Engineer: The target is a YqcC family protein from Succinimonas, possibly a single domain of it.

Target sequence: MSSFKELETILSEMENELKNLGLWDVPEPATEAFKSESPFYLDTMSFNEWLHYVLIRRLRDVIAASGKLPGKVRIFPYAYEYYNEDRSRYMGLLRSIHRLDSFFERTAAAS

Starting nanobody: EVQLVESGGGVVQPGGSLRLSCVASRIIKNLYIMAWYRQTPGNQRDWLATIMYSGDTFYADSVKGRFTVSRDNAKNTVYLQMNSLRPEDTALYYCRDQVREYWGQGTLVTVSS

The predicted pose of the binder on its target:
Amino acid sequence: MSSFKELETILSEMENELKNLGLWDVPEPATEAFKSESPFYLDTMSFNEWLHYVLIRRLRDVIAASGKLPGKVRIFPYAYEYYNEDRSRYMGLLRSIHRLDSFFERTAAAS
Amino acid sequence: EVQLVESGGGVVQPGGSLRLSCVASRIIKNLYIMAWYRQTPGNQRDWLATIMYSGDTFYADSVKGRFTVSRDNAKNTVYLQMNSLRPEDTALYYCRDQVREYWGQGTLVTVSS
């Protein structure tokens, strides 16, 4: 369970960074928005909505169910480009996303 | 103010090819995450393809293998190469700056015999 504890710590950091930016406490997108075929559901929701309601929610569901973690998570390159013009404001969030990518890189190597 | 301009639309026969261009205003210093969409009357815009500044690309299943998105960063331009066109590809095609949320005004593609 130390991997799940580490993952929850990272997710909590991401949540706190989104809260500090005013981007966490936003309405959940409509049900149809979750049916997107695009990367990060970019056609139906904002990136902060995807982080909250897709990424973090699904990973917490896996933790709660003691389920199998996904084999590949690679979000940082997208986030880095997404926040390029205001990177200093998003520095804390970007660090937490990089930490998440690194966690999954290590976990994939150990499996 | 118009930030993105699509061009290259036209009328082609089924099985034909077109190359669309999307040129960004010079005030946009760098294009980061760029996407192509299309729209038929009475419907929402459908996502087709995305290209990152890094060159990574993503495609909707409906166009994978037929459409290729590319970029020329020196010209602030993104392209959509459309091959093996079908009548159902008839639509107004838009590019989007995904980060800044700009839309172009669209270029019409008509595939008919």

Analyst: All the structures and outcomes here are model-based predictions, untested by experiment.

Engineer: Numbering sequentially along each chain, summarise the effect of mutating the binder's tyrosine 32 to arginine and serine 54 to glycine.

Analyst: Greatly reduced binding is predicted, so the starting design remains our template. Its Tyr32, in CDR1, packs against the target's Glu81 and Asn84 and hydrogen-bonds to Asn84, while the backbone of Ser54, in CDR2, bonds to Glu81. The mutant has no reliable docked structure, and neither mutation can be singled out.

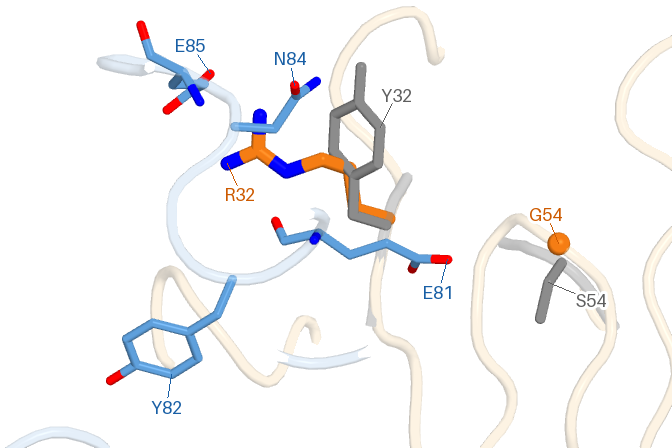
Tyrosine 32 to arginine and serine 54 to glycine near target Glu81 and Asn84, with old side chains gray, new ones orange and target residues blue. These views use one predicted model apiece and draw its polar contacts as dashes; some don't hold up in repeat predictions, and the text doesn't count them.

Engineer: True or false: isoleucine 33 to tryptophan with valine 99 to tyrosine would favor binding.

Analyst: False; the pair is predicted to disfavor it. Ile33, in CDR1, rests on the target's Tyr78, Glu81 and Tyr82. Tryptophan also reaches Phe40 and Leu42 and bonds to Tyr78's backbone, while CDR3's Tyr99 adds target Tyr83 to valine's contact with Tyr82. But the binder's Met52 loses target Pro77, so the extra bulk may disturb the fit.

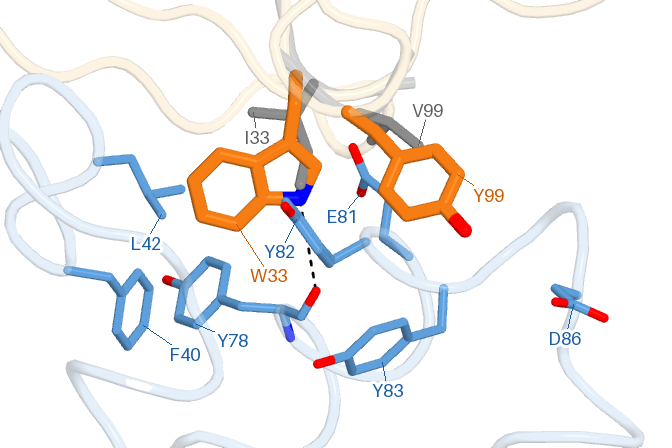
Isoleucine 33 to tryptophan and valine 99 to tyrosine among target Phe40, Leu42, Tyr78, Glu81, Tyr82 and Tyr83.

Engineer: Does phenylalanine 58 to histidine compromise recognition of the target?

Analyst: Yes, severely, according to the prediction. Either ring at this CDR2 position packs against the target's Pro39, so the contacts don't explain the drop.

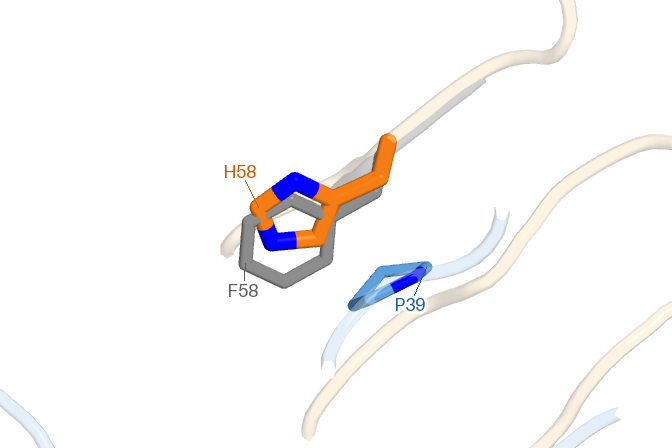
Phenylalanine 58 to histidine beside target Pro39.

Engineer: Say whether phenylalanine 58 to glutamate hurts or helps.

Analyst: It is predicted to help, and this design becomes the template. Glutamate still lies against Pro39, but other contacts shift. The binder's Tyr37 gains a hydrogen bond to target Asp43, which Trp47 releases, and its Arg96 packs on Asp43 and bonds to Leu42's backbone. The binder's Asp61 loses both a backbone bond and a like-charge encounter with target Glu37. The benefit may come from this resettling.

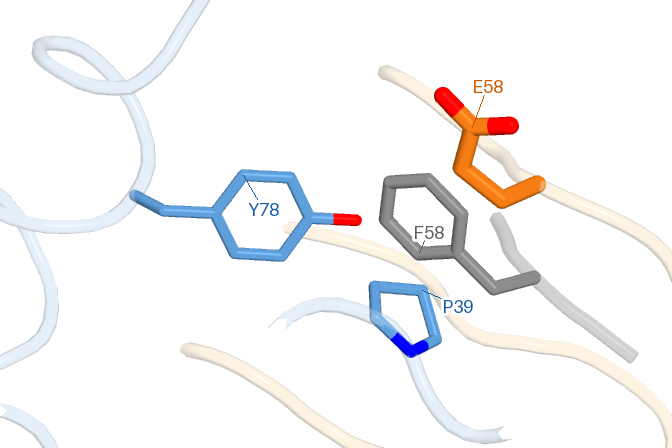
Phenylalanine 58 to glutamate near target Pro39 and Tyr78.

Engineer: Does binding get worse or better with methionine 52 to arginine and arginine 96 to asparagine?

Analyst: Much worse, most likely, and no dependable complex emerges. The template's Met52 lies on the target's Pro77, Tyr78 and Glu81, and Arg96, in CDR3, engages Leu42 and Asp43. Putting charge on a largely nonpolar patch could be costly, as could removing it beside Asp43.

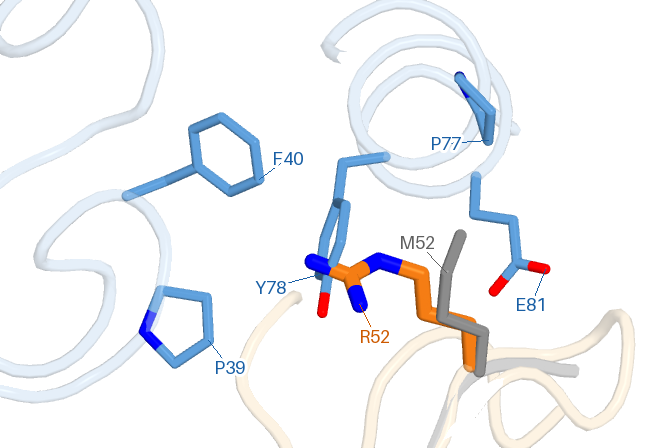
Methionine 52 to arginine, laid onto the template's pose, near target Pro77, Tyr78 and Glu81.

Engineer: Does tyrosine 32 to phenylalanine with threonine 50 to serine strengthen or weaken the complex?

Analyst: It weakens the modelled complex greatly. Phe32 keeps tyrosine's packing on target Glu81 and Asn84, but Ser50, in CDR2, only grazes the Pro39 that threonine sat against. The binder's Ile33 also loses target Tyr82. A hydroxyl and a methyl go together here, and either might matter.

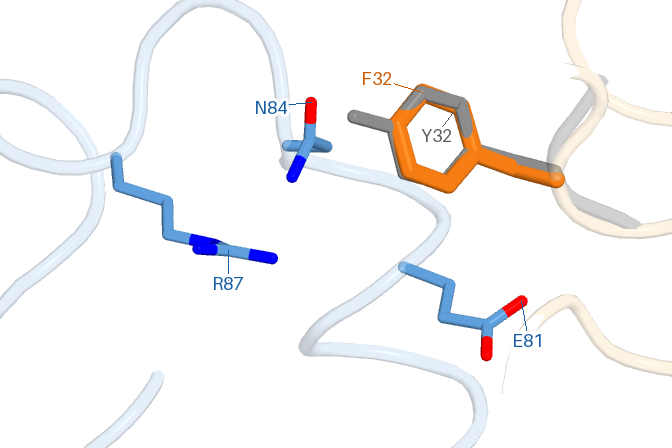
Tyrosine 32 to phenylalanine near target Glu81, Asn84 and Arg87.

Engineer: Summarise the consequence of methionine 52 to phenylalanine alone.

Analyst: Sharply reduced predicted binding, with no trustworthy placement on the target. Being nonpolar seems insufficient. Methionine's slender, flexible chain may fit against the target's Pro77, Tyr78 and Glu81 in a way that a rigid ring cannot.

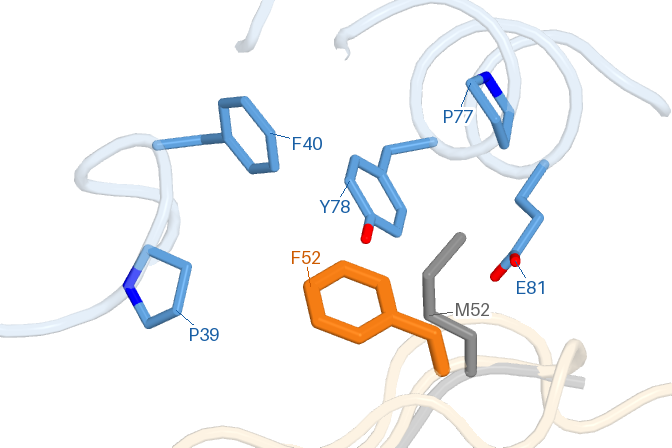
Methionine 52 to phenylalanine near target Pro77, Tyr78 and Glu81.

Engineer: True or false: isoleucine 33 to phenylalanine would favor binding.

Analyst: False; it is expected to disfavor binding strongly, and the docking becomes uncertain. Isoleucine nestles against the target's Tyr78, Glu81 and Tyr82, a helical surface that may lack room for a ring.

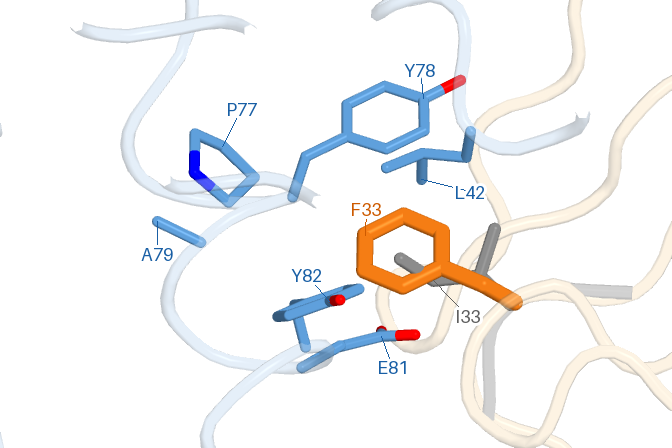
Isoleucine 33 to phenylalanine, laid onto the template's pose, near target Tyr78, Glu81 and Tyr82.

Engineer: Does arginine 100 to isoleucine compromise recognition?

Analyst: Yes, predicted recognition suffers badly, with no convincing bound arrangement. Arg100, in CDR3, only brushes the target's Glu85 in this template, though it forms a salt bridge there in the starting design. Its positive charge may count for more than that light contact suggests.

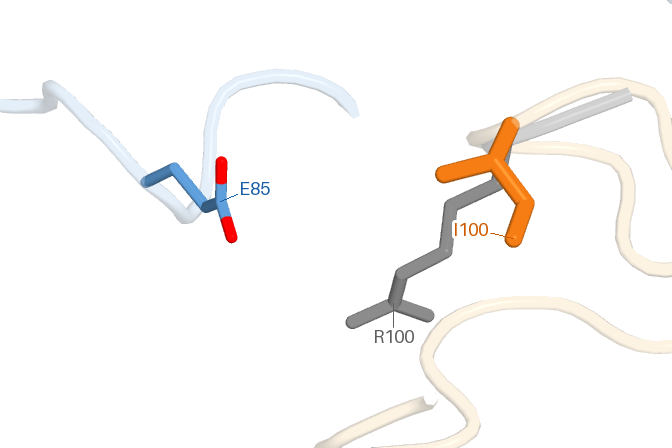
Arginine 100 to isoleucine, laid onto the template's pose, near target Glu85.

Engineer: Say whether tyrosine 53 to arginine with aspartate 56 to glycine hurts or helps.

Analyst: The pair helps in the prediction and is carried into the template. In CDR2, Arg53 keeps tyrosine's backbone bond to target Glu81, Gly56 gives up aspartate's salt bridge with target Arg74, and Ser54 gains a side-chain bond to Glu81. A more positive loop plausibly suits that glutamate, though the credit can't be divided between the mutations.

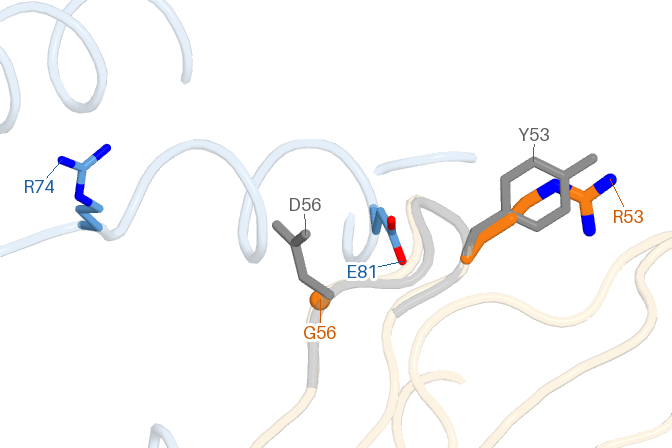
Tyrosine 53 to arginine and aspartate 56 to glycine near target Arg74 and Glu81.

Engineer: Does binding get worse or better with glutamate 101 to lysine?

Analyst: Better, the prediction says, so the template takes Lys101. The CDR3 glutamate has no lasting target contact, and lysine only skims the target's Leu42, Met45, Ser46 and Tyr82. That hardly explains the gain, but reversing the charge may suit a site containing Asp43 and Glu85.

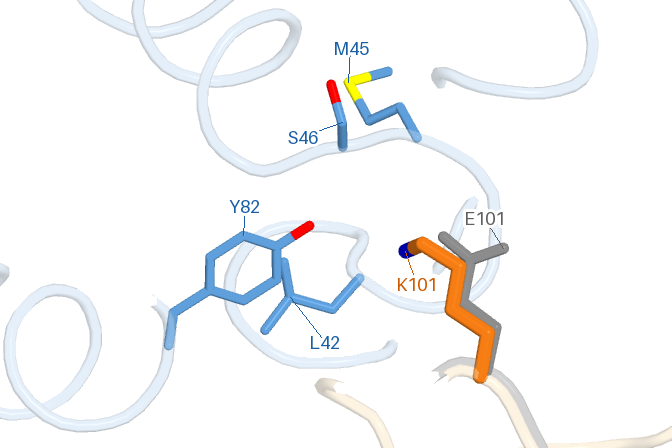
Glutamate 101 to lysine near target Leu42, Met45, Ser46 and Tyr82.

Engineer: Does tyrosine 32 to isoleucine strengthen or weaken the complex?

Analyst: It weakens the computed complex. Isoleucine still packs against target Glu81 and Asn84, but the binder's Gln98 loses a hydrogen bond to target Ser38. Tyrosine's shape and hydroxyl may help seat the binder as a whole.

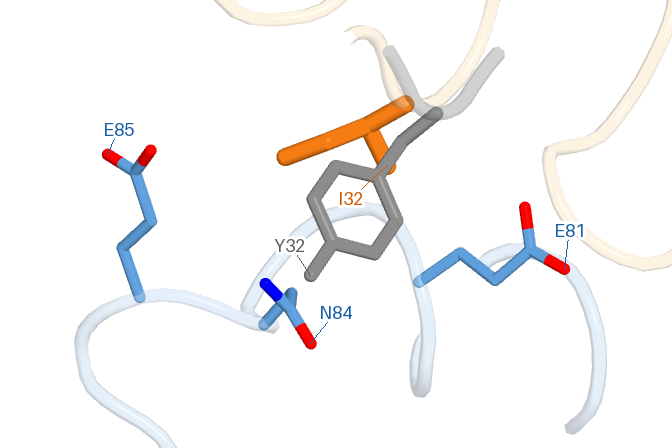
Tyrosine 32 to isoleucine near target Glu81, Asn84 and Glu85.

Engineer: Summarise the consequence of arginine 53 to glycine with serine 54 to tryptophan.

Analyst: Much reduced binding is expected. Both backbone bonds to target Glu81 survive, but serine's side-chain bond goes, along with arginine's charge. The binder's Tyr32 shifts from Glu81 toward Glu85 and bonds to Asn84, while its Ile33 and Thr50 lose target Tyr78. Those backbone bonds alone seem unable to preserve the fit.

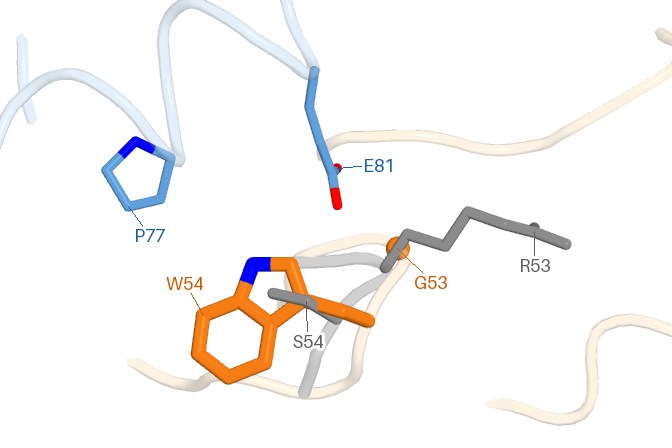
Arginine 53 to glycine and serine 54 to tryptophan near target Pro77 and Glu81.

Engineer: True or false: isoleucine 33 to tyrosine would favor binding.

Analyst: False; predicted binding falls steeply. Tyrosine keeps target Tyr78, reaches Leu42 and makes a backbone bond to Glu81, but loses isoleucine's packing on Glu81 and Tyr82. The binder's Thr50 comes off Pro39 and Tyr78, and Ser54 loses its side-chain bond to Glu81. As with the other aromatics here, the ring probably crowds the interface.

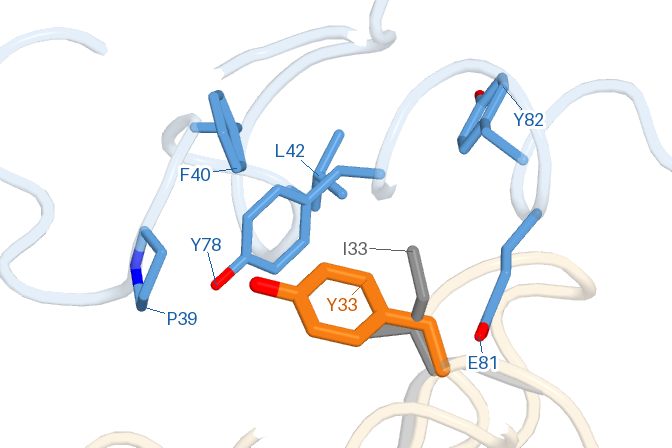
Isoleucine 33 to tyrosine among target Pro39, Leu42, Tyr78, Glu81 and Tyr82.

Engineer: Does threonine 50 to methionine compromise recognition?

Analyst: No, predicted recognition is about the same, and the template keeps threonine. Both residues pack against target Pro39 and Tyr78, and the binder's Ile33 picks up Leu42. There seems to be room for a longer, flexible side chain, but no clear reward.

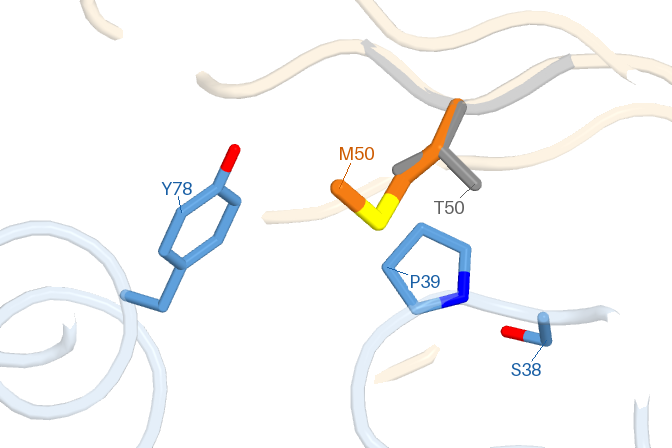
Threonine 50 to methionine near target Pro39 and Tyr78.

Engineer: Say whether tyrosine 32 to asparagine hurts or helps.

Analyst: It hurts predicted binding. Asparagine bonds to the backbone of target Glu81 but gives up the packing on Glu81 and Asn84. The new bond apparently can't replace tyrosine's broad contact.

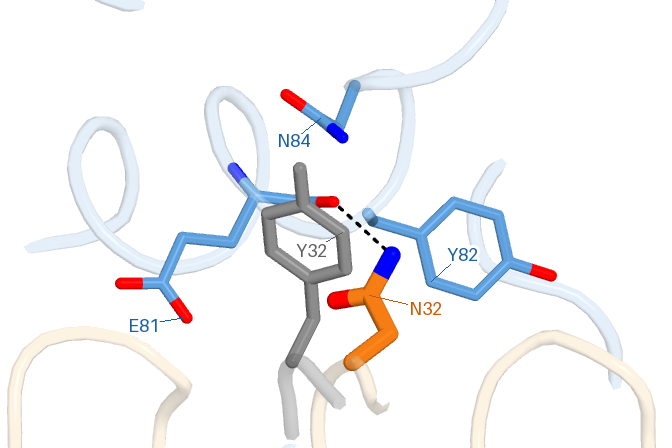
Tyrosine 32 to asparagine near target Glu81, Tyr82 and Asn84.

Engineer: Does binding get worse or better with glutamine 98 to serine?

Analyst: Most likely neither, so Gln98 stays. Serine keeps this CDR3 position's contact with target Leu42 and drops the hydrogen bond to Ser38. That bond looks dispensable, so its loss alone probably doesn't explain the Ile32 result.

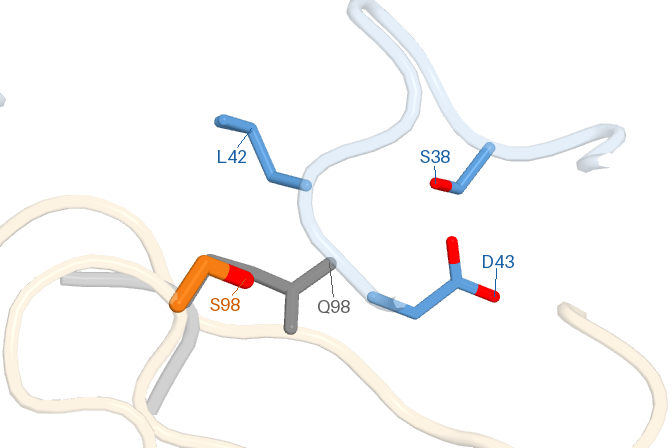
Glutamine 98 to serine near target Ser38, Leu42 and Asp43.

Engineer: Does arginine 100 to tryptophan strengthen or weaken the complex?

Analyst: It greatly weakens the predicted complex. Arginine forms a salt bridge with target Glu85 in this template, whereas tryptophan finds no stable partner. The binder's Thr50 also loses Pro39 and Tyr78, and its Met52 loses Glu81. Together with the isoleucine result, this suggests the position needs its charge.

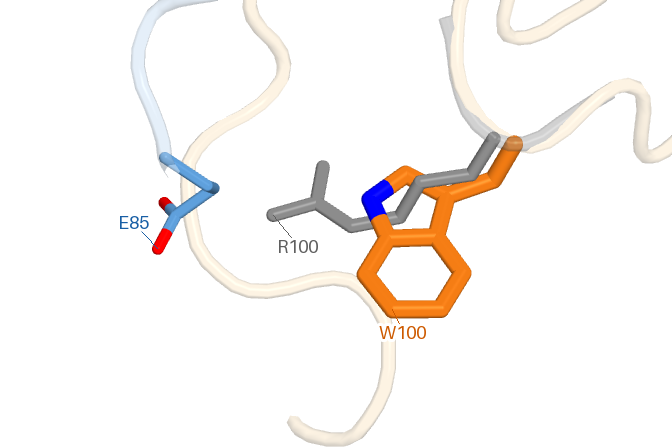
Arginine 100 to tryptophan near target Glu85.

Engineer: Which design is best overall?

Analyst: The one combining phenylalanine 58 to glutamate, tyrosine 53 to arginine, aspartate 56 to glycine and glutamate 101 to lysine. Its predicted binding is far better than the starting design's, and its interface is modelled with confidence.

Final sequence: EVQLVESGGGVVQPGGSLRLSCVASRIIKNLYIMAWYRQTPGNQRDWLATIMRSGGTEYADSVKGRFTVSRDNAKNTVYLQMNSLRPEDTALYYCRDQVRKYWGQGTLVTVSS

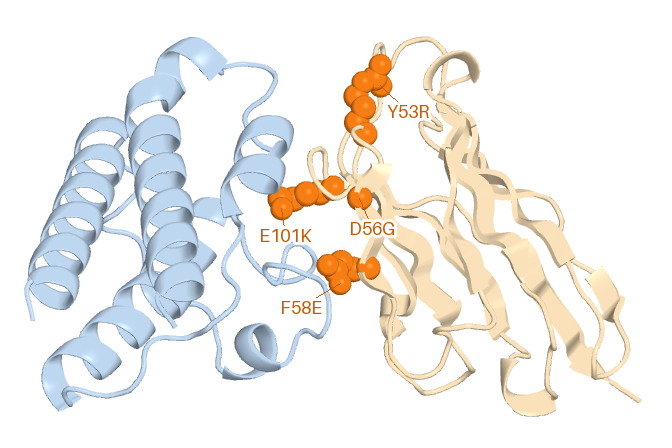
The whole final complex, with the target pale blue, the binder pale orange and side chains that differ from the start as orange spheres.

Engineer: What does this target want from a binder?

Analyst: Against the target's helix from Pro77 to Tyr82 and the adjoining Asn84, the predictions favor Tyr32, compact nonpolar Ile33 and flexible Met52. The binder's backbone at 53 and 54 bonds to Glu81, as does the Ser54 hydroxyl. Along the target's loop from Glu37 to Asp43, they favor a design in which framework Trp47 packs, Tyr37 and Arg96 engage Asp43, and Glu58 and either threonine or methionine at 50 meet Pro39.

They also favor well-placed positive charge: Arg100 facing target Glu85, Lys101, and Arg53 as tried together with Gly56. Position 98 accepts glutamine or serine. They disfavor aromatics at 33, phenylalanine at 52, histidine at 58, nonpolar replacements for Arg100 and the substitutes tried for Tyr32. Extra contacts from a bulkier residue are no reason to expect a better design.